# Substitutions in a nanobody directed at ribosomal protein uS8

The target was uS8, a protein of the small ribosomal subunit. The site spanned a helix and neighbouring strands and loops, and the binder was a nanobody (VHH).

Target sequence: MNSTGIMVRMNVLADALKSINNAEKRGKRQVLIRPCSKVIVRFLTVMMKHGYIGEFEIIDDHRAGKIVVNLTGRLNKCGVISPRFDLQLKDLEKWQNNLLPSRQFGFIVLTTSAGIMDHEEARRKHTGGKILGFFF

Starting nanobody: QVQLQESGGGLVQPGGSLRLSCAASGSFRSILIMGWYRQAPGKQREQVATIFVAGSTEYADSVKGRFTISRDNAKNTVYLQMNSLKPEDTAVYYCNAQLATRRNDFIESWGQGTQVTVSS

The predicted pose of the binder on its target:
Amino acid sequence: MNSTGIMVRMNVLADALKSINNAEKRGKRQVLIRPCSKVIVRFLTVMMKHGYIGEFEIIDDHRAGKIVVNLTGRLNKCGVISPRFDLQLKDLEKWQNNLLPSRQFGFIVLTTSAGIMDHEEARRKHTGGKILGFFF
Amino acid sequence: QVQLQESGGGLVQPGGSLRLSCAASGSFRSILIMGWYRQAPGKQREQVATIFVAGSTEYADSVKGRFTISRDNAKNTVYLQMNSLKPEDTAVYYCNAQLATRRNDFIESWGQGTQVTVSS
Repeated sequence: MNSTGIMVRMNVLADALKSINNAEKRGKRQVLIRPCSKVIVRFLTVMMKHGYIGEFEIIDDHRAGKIVVNLTGRLNKCGVISPRFDLQLKDLEKWQNNLLPSRQFGFIVLTTSAGIMDHEEARRKHTGGKILGFFF
Repeated sequence: QVQLQESGGGLVQPGGSLRLSCAASGSFRSILIMGWYRQAPGKQREQVATIFVAGSTEYADSVKGRFTISRDNAKNTVYLQMNSLKPEDTAVYYCNAQLATRRNDFIESWGQGTQVTVSS
């Protein structure tokens, strides 16, 4: 039910990351994500690359798909940043300092012309992009 | 545990100016995004202006050139300077902030709103 003047925007990535947060907080070993989307899969791939989640499996359910994510207990928090806006590399350090808990932990995930990647890869490739979210 | 306090609304003639303020207080580590939204009667709430932690800004097309968002980091306060006001700007203006808490939660907070009325 929409309240007057406020629309709750459906955001499948935000919902998926919320489910992962909740499952990790409760100590679960797996979480089911639906629907499956390319953005969700790419975000999860970055998280898995850095060892914050385990492997995940995409299940064709003849609908929008599902993802089973294995959880390692290493993830403290993940989330989406909205609204999206263009981030120049020169501003990345300020975002790291204000968003992530320390220099040692965490990643900002960006969507760039070269794909979805973490902020360290974006620096190496000298590309800016739009912030999608973070994990740590 | 985070509060946003708006001020500066009121009644103004077309062509006039108002300056809105929104101060954030409470238990937080950093403010990533602050901005202003507005809602006229019977309309959906819409973005007006946003300022990001690194200093970039974004505006709704309907207010570009007339409104300016700015920030005082020492006071955790965002301002909206509204010039050349039109009756169409009449609305309740809400402050919004997205913050990292001291417990490393990422949260969104809204102010209570302040009425801006532009009438001839």

No design was made or assayed, and all structures and binding effects are predictions. Numbering runs sequentially along each chain rather than by an antibody scheme.

In the starting model, the nanobody's CDR1 loop lay against the target helix at Trp95, Asn98 and Leu99. CDR2 met the same helix and target loop residues Pro83 and Phe85, while CDR3 reached target Lys77, Ile81, Phe134 and Phe136. Each variant was built on, and compared with, the best design so far, called the incumbent.

## CDR1 and CDR2 along the helix

The first substitution was Val53 to Ile, at a CDR2 residue resting on target Trp95 and Asn98. Predicted affinity rose relative to the starting design, and the variant became the incumbent. Ile53 kept the same partners, while binder Ser56 gained contact with target Phe85. The extra carbon may have adjusted how this version of the loop sat.

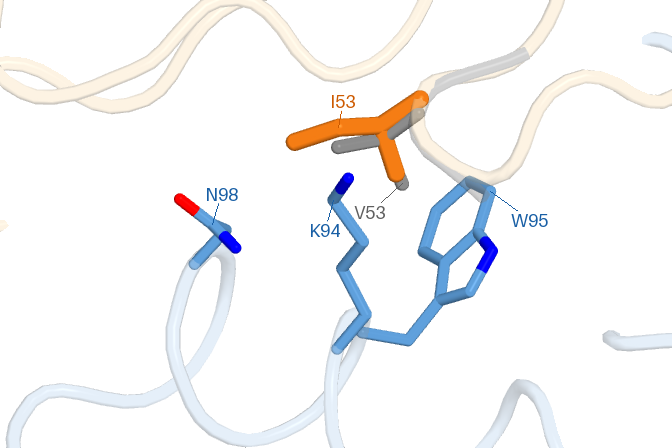
Val53 to Ile beside target Lys94, Trp95 and Asn98, with the old side chain gray, the new one orange and target residues blue. Only one of the repeated predictions is pictured each time, with dashes for its possible hydrogen bonds; the text counts only contacts that most of the models share.

Ser30 to Thr was paired with Thr50 to Asn. Ser30 had touched target Asn98 and hydrogen-bonded to its backbone, and Thr50 had lain against target Pro83. With both applied, binding was predicted to go down sharply. The variant could not be placed reliably on the target. Crowding at position 30 or lost nonpolar contact at 50 could have been responsible.

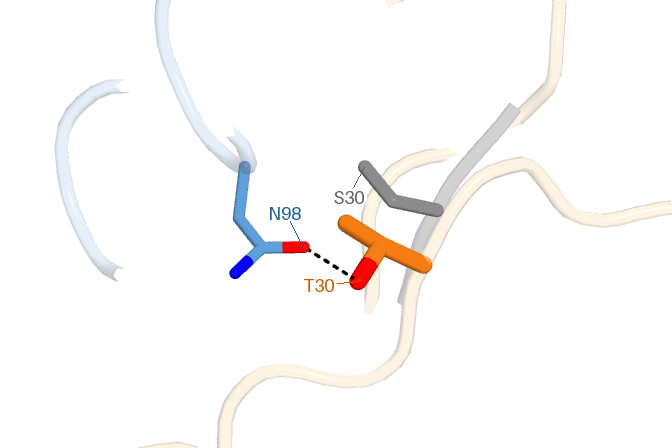
Ser30 to Thr beside target Asn98.

## CDR3 at the strands

Asn104 to Pro replaced a residue in contact with target Pro101 and Phe136. Modelled engagement with the target faded markedly, and no dependable binding arrangement emerged. Proline restricts the backbone and lacks an amide hydrogen, so it may have distorted CDR3.

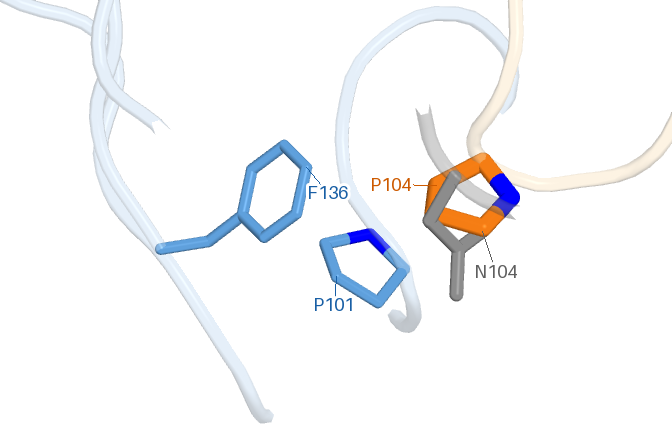
Asn104 to Pro with target Pro101 and Phe136.

Asp105 to Asn altered a residue that only grazed target Lys77 in the incumbent. The predicted result was a large deterioration in binding, with the nanobody's position left uncertain. Asp105 had formed a salt bridge with that lysine in the starting model, suggesting that its charge mattered even where direct contact was slight.

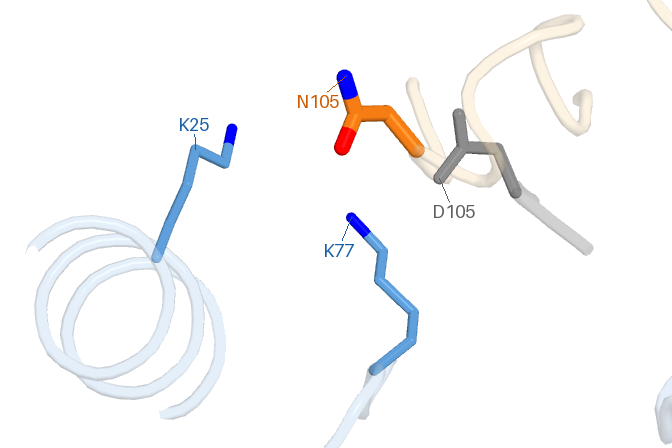
Asp105 to Asn with target Lys25 and Lys77.

## The surface around target Phe85 and Trp95

Ser30 to Pro and Ile33 to Met changed the CDR1 residues that met target Asn98 and Trp95, respectively. Binding was predicted to be much weaker than the incumbent's, and the model gave no trustworthy contacts. Proline may have disrupted the hydrogen bond to Asn98, although its effect could not be separated from that of methionine.

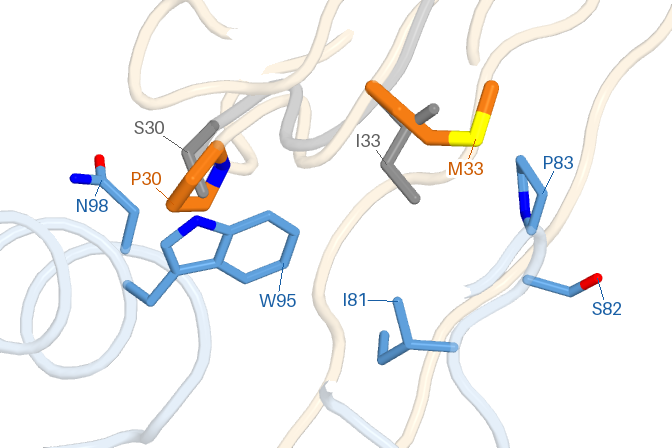
Ser30 to Pro and Ile33 to Met, overlaid on the earlier design's pose, near target Ile81, Pro83, Trp95 and Asn98.

Phe52 to Tyr was combined with Asp105 to Gln. Phe52 had sat against target Pro83, Phe85 and Trp95, and Asp105 had brushed target Lys77. Introducing the pair greatly decreased computed affinity and left no reliable complex. The lost charge was again a plausible cause, though an added hydroxyl among nonpolar residues might also have been costly.

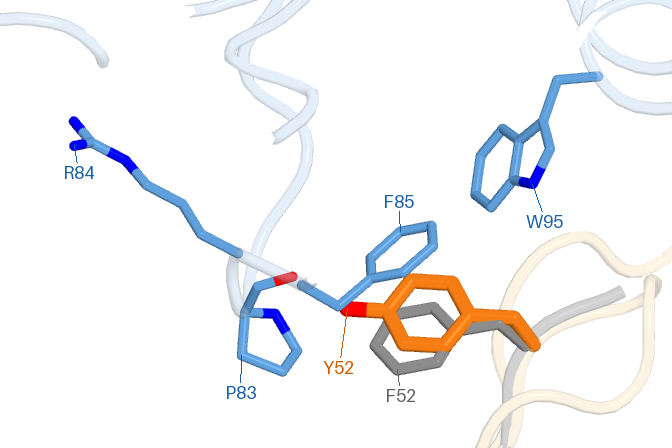
Phe52 to Tyr, overlaid on the earlier design's pose, near target Pro83, Phe85 and Trp95.

Phe52 to Gly removed the ring from target Pro83, Phe85 and Trp95, and an accompanying Asn104 to Ser shortened the residue against target Pro101 and Phe136. For this variant, predicted affinity rose, and both substitutions were carried forward. Gly52 scarcely reached Phe85 and Trp95, and Ser104 retained Phe136. Binder Ile33 gained contact with Phe85, while binder Arg29 and Ser56 formed hydrogen bonds to the backbone of target Asn97 and Asp86, respectively. Less bulk may have let the loops settle closer, but neither substitution was tested alone.

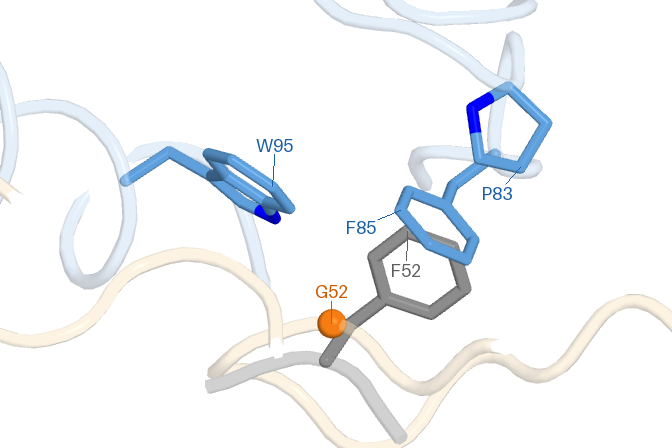
Phe52 to Gly with target Pro83, Phe85 and Trp95.

Ile53 to Val restored the original residue where isoleucine now touched target Lys94, Trp95 and Asn98. With this reversal, binding was expected to stay about flat, and the incumbent was retained. Valine kept all three partners. Binder Leu32 and Ile33 lost Trp95, and binder Phe106 exchanged target Ile81 for Lys77 and Phe136. Isoleucine's earlier advantage apparently depended on the surrounding sequence.

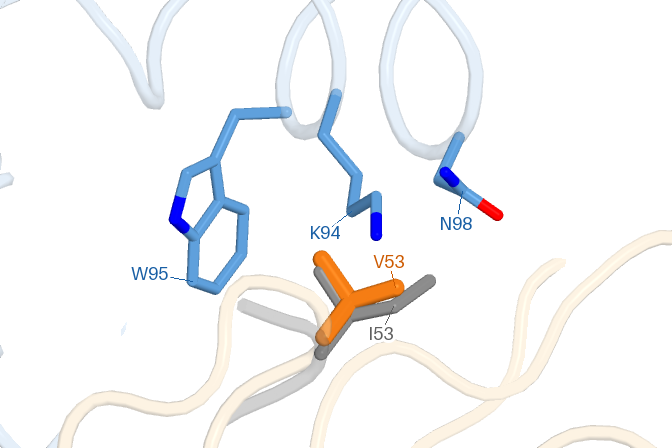
Ile53 to Val with target Lys94, Trp95 and Asn98.

## Nonpolar contacts across the three loops

Phe106 to Asp came with Glu108 to Asp. Phe106 had nestled against target Ile81, Leu99 and Phe134, whereas Glu108 had hardly reached target Met1. Predicted engagement faded steeply, and no credible placement was found. Putting a charge against a hydrophobic patch was the likelier cause, though the pairing left this unproven.

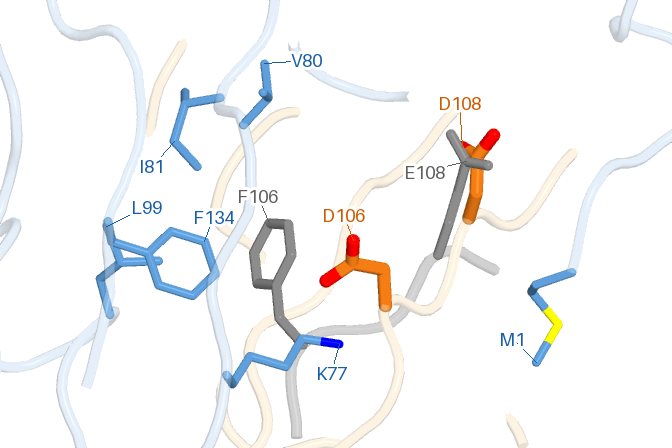
Phe106 to Asp and Glu108 to Asp with target Met1, Ile81, Leu99 and Phe134.

Ile33 to Phe enlarged a residue lying against target Phe85 and Trp95. Modelled binding deteriorated severely, and the new contacts could not be established. The rigid ring was probably too large for the space beside these aromatic residues.

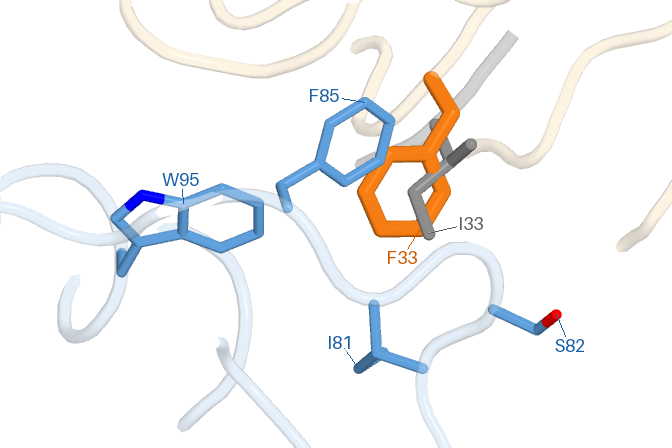
Ile33 to Phe with target Ile81, Ser82, Phe85 and Trp95.

Ile53 to Phe placed a ring where isoleucine met target Lys94, Trp95 and Asn98. The prediction was for much weaker binding than the incumbent's. Phe53 touched the same residues, but binder Ala54 lost target Asp91. A position that accepted valine and isoleucine may have accommodated the ring only by displacing its neighbour.

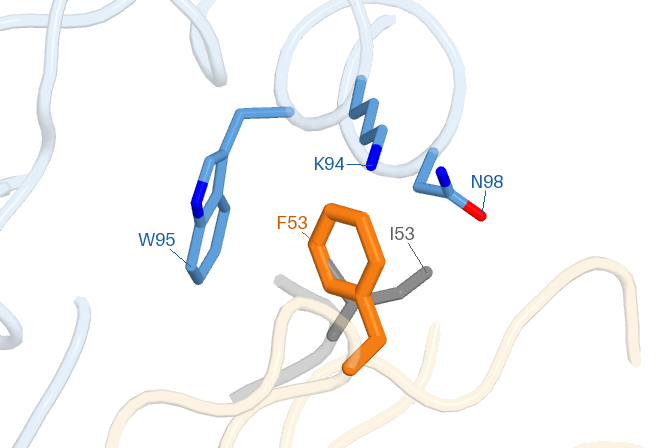
Ile53 to Phe with target Lys94, Trp95 and Asn98.

Ile33 to Glu and Glu108 to Trp were made together, the first at the contact with target Phe85 and Trp95, the second at the marginal contact with target Met1. Introducing them decreased predicted affinity greatly, leaving the complex poorly defined. Burying a carboxylate against aromatic rings was probably unfavorable, but the bulky tryptophan could also have contributed.

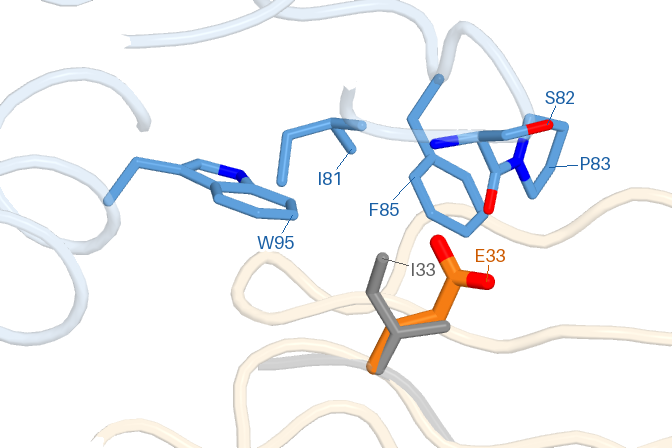
Ile33 to Glu, overlaid on the earlier design's pose, near target Pro83, Phe85 and Trp95.

## Hydrogen bonds to the target backbone

Ser30 to Tyr replaced the small residue bonded to the backbone of target Asn98. Computed affinity fell far below the incumbent's, and no binding orientation was well supported. Together with the threonine and proline variants, this suggested a close fit that suited serine, although only tyrosine was tested alone.

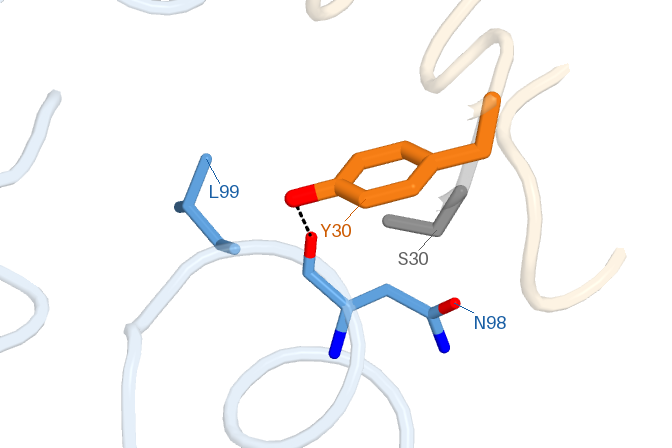
Ser30 to Tyr with target Asn98 and Leu99.

Ser56 to Ile changed a residue that touched target Phe85 and hydrogen-bonded to the backbone of target Asp86. With it applied, modelled binding went down sharply. Ile56 still met Phe85, but the hydrogen bond was gone. A larger nonpolar side chain apparently could not compensate for that polar link.

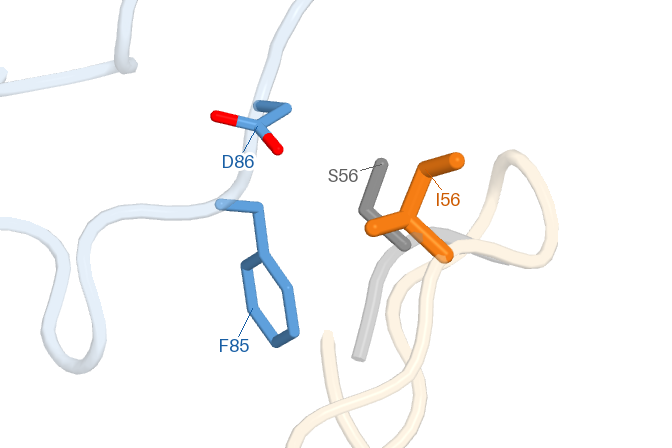
Ser56 to Ile with target Phe85 and Asp86.

## The patch around target Leu99 and Phe134

Ala100 to Met lengthened a CDR3 residue that had only skimmed target Asn98. Predicted engagement intensified, and the variant became the incumbent. Met100 reached target Leu99, Phe134 and Phe136, although binder Arg29 lost its hydrogen bond to target Asn97 and binder Ile33 lost target Trp95. The flexible side chain probably covered enough hydrophobic surface to outweigh those losses.

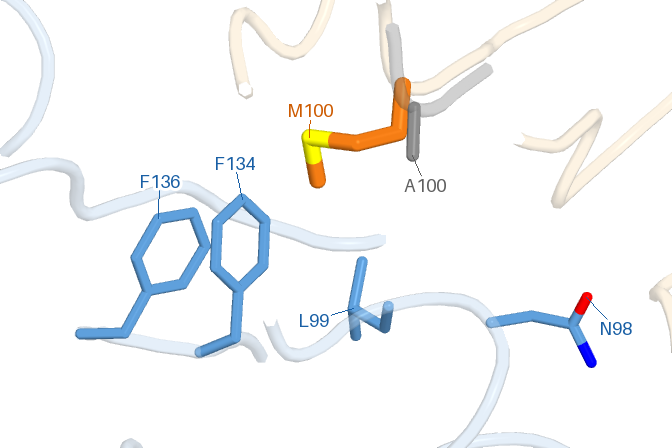
Ala100 to Met with target Asn98, Leu99, Phe134 and Phe136.

Ile53 to Val was then combined with Phe106 to Tyr. Ile53 had contacted target Lys94, Trp95 and Asn98, and Phe106 had contacted target Ile81, Leu99 and Phe134. Predicted binding held roughly steady, so neither was adopted. Both new residues kept those partners, and binder Ala54 gained Lys94. Preserving a branched side chain and an aromatic ring seemingly preserved the fit.

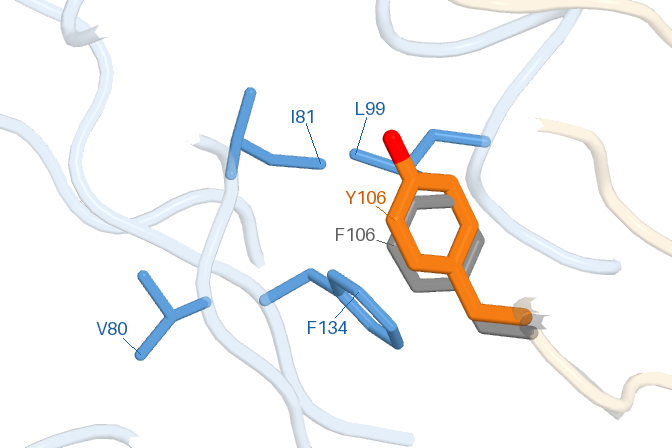
Phe106 to Tyr with target Val80, Ile81, Leu99 and Phe134.

## CDR2 beside target Phe85

Gly52 to Arg added a long, charged side chain where glycine made only glancing contact with target Phe85 and Trp95. Binding was predicted to weaken greatly relative to the incumbent, and the variant had no reliable placement. Since phenylalanine had once fitted here, charge in nonpolar surroundings may have mattered as much as size.

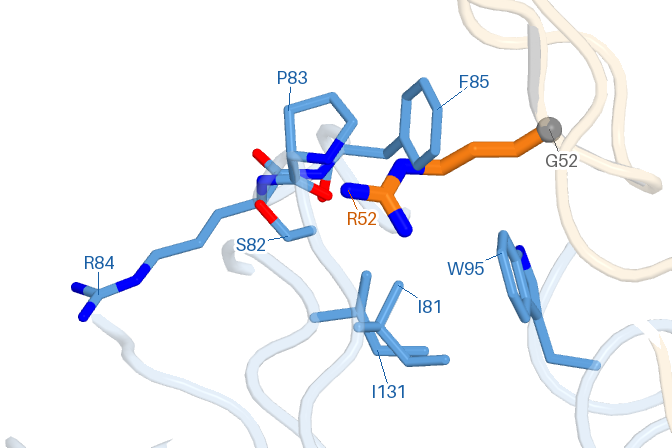
Gly52 to Arg, overlaid on the earlier design's pose, near target Pro83, Arg84, Phe85 and Trp95.

## The whole interface

The best design carried Phe52 to Gly, Val53 to Ile, Ala100 to Met and Asn104 to Ser. Its predicted binding was far better than the starting nanobody's, and its interface was modelled with confidence.

Final nanobody: QVQLQESGGGLVQPGGSLRLSCAASGSFRSILIMGWYRQAPGKQREQVATIGIAGSTEYADSVKGRFTISRDNAKNTVYLQMNSLKPEDTAVYYCNAQLMTRRSDFIESWGQGTQVTVSS

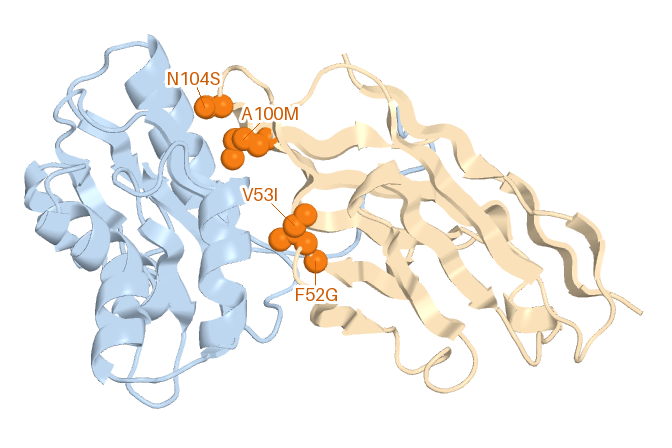
The final complex, with the target pale blue, the binder pale orange and side chains that differ from the start as orange spheres.

The predictions favored nonpolar coverage of two adjoining target surfaces. The patch formed by Ile81, Leu99, Phe134 and Phe136 suited methionine at binder position 100 and an aromatic ring, phenylalanine or tyrosine, at 106. The helix and nearby Phe85 suited binder Leu32, Ile33 and either isoleucine or valine at 53. Glycine at 52 and serine at 104 were favored as a pair.

Around these contacts, the predictions favored keeping binder Ser30 and Ser56 for hydrogen bonds to the target backbone, and Asp105 for its salt bridge with target Lys77. They argued against large rings at binder positions 30, 33 and 53, arginine at 52, isoleucine at 56, proline at 104 and loss of charge at 105. Acidic residues at 33 and 106 also appeared best avoided, although that evidence came only from paired substitutions.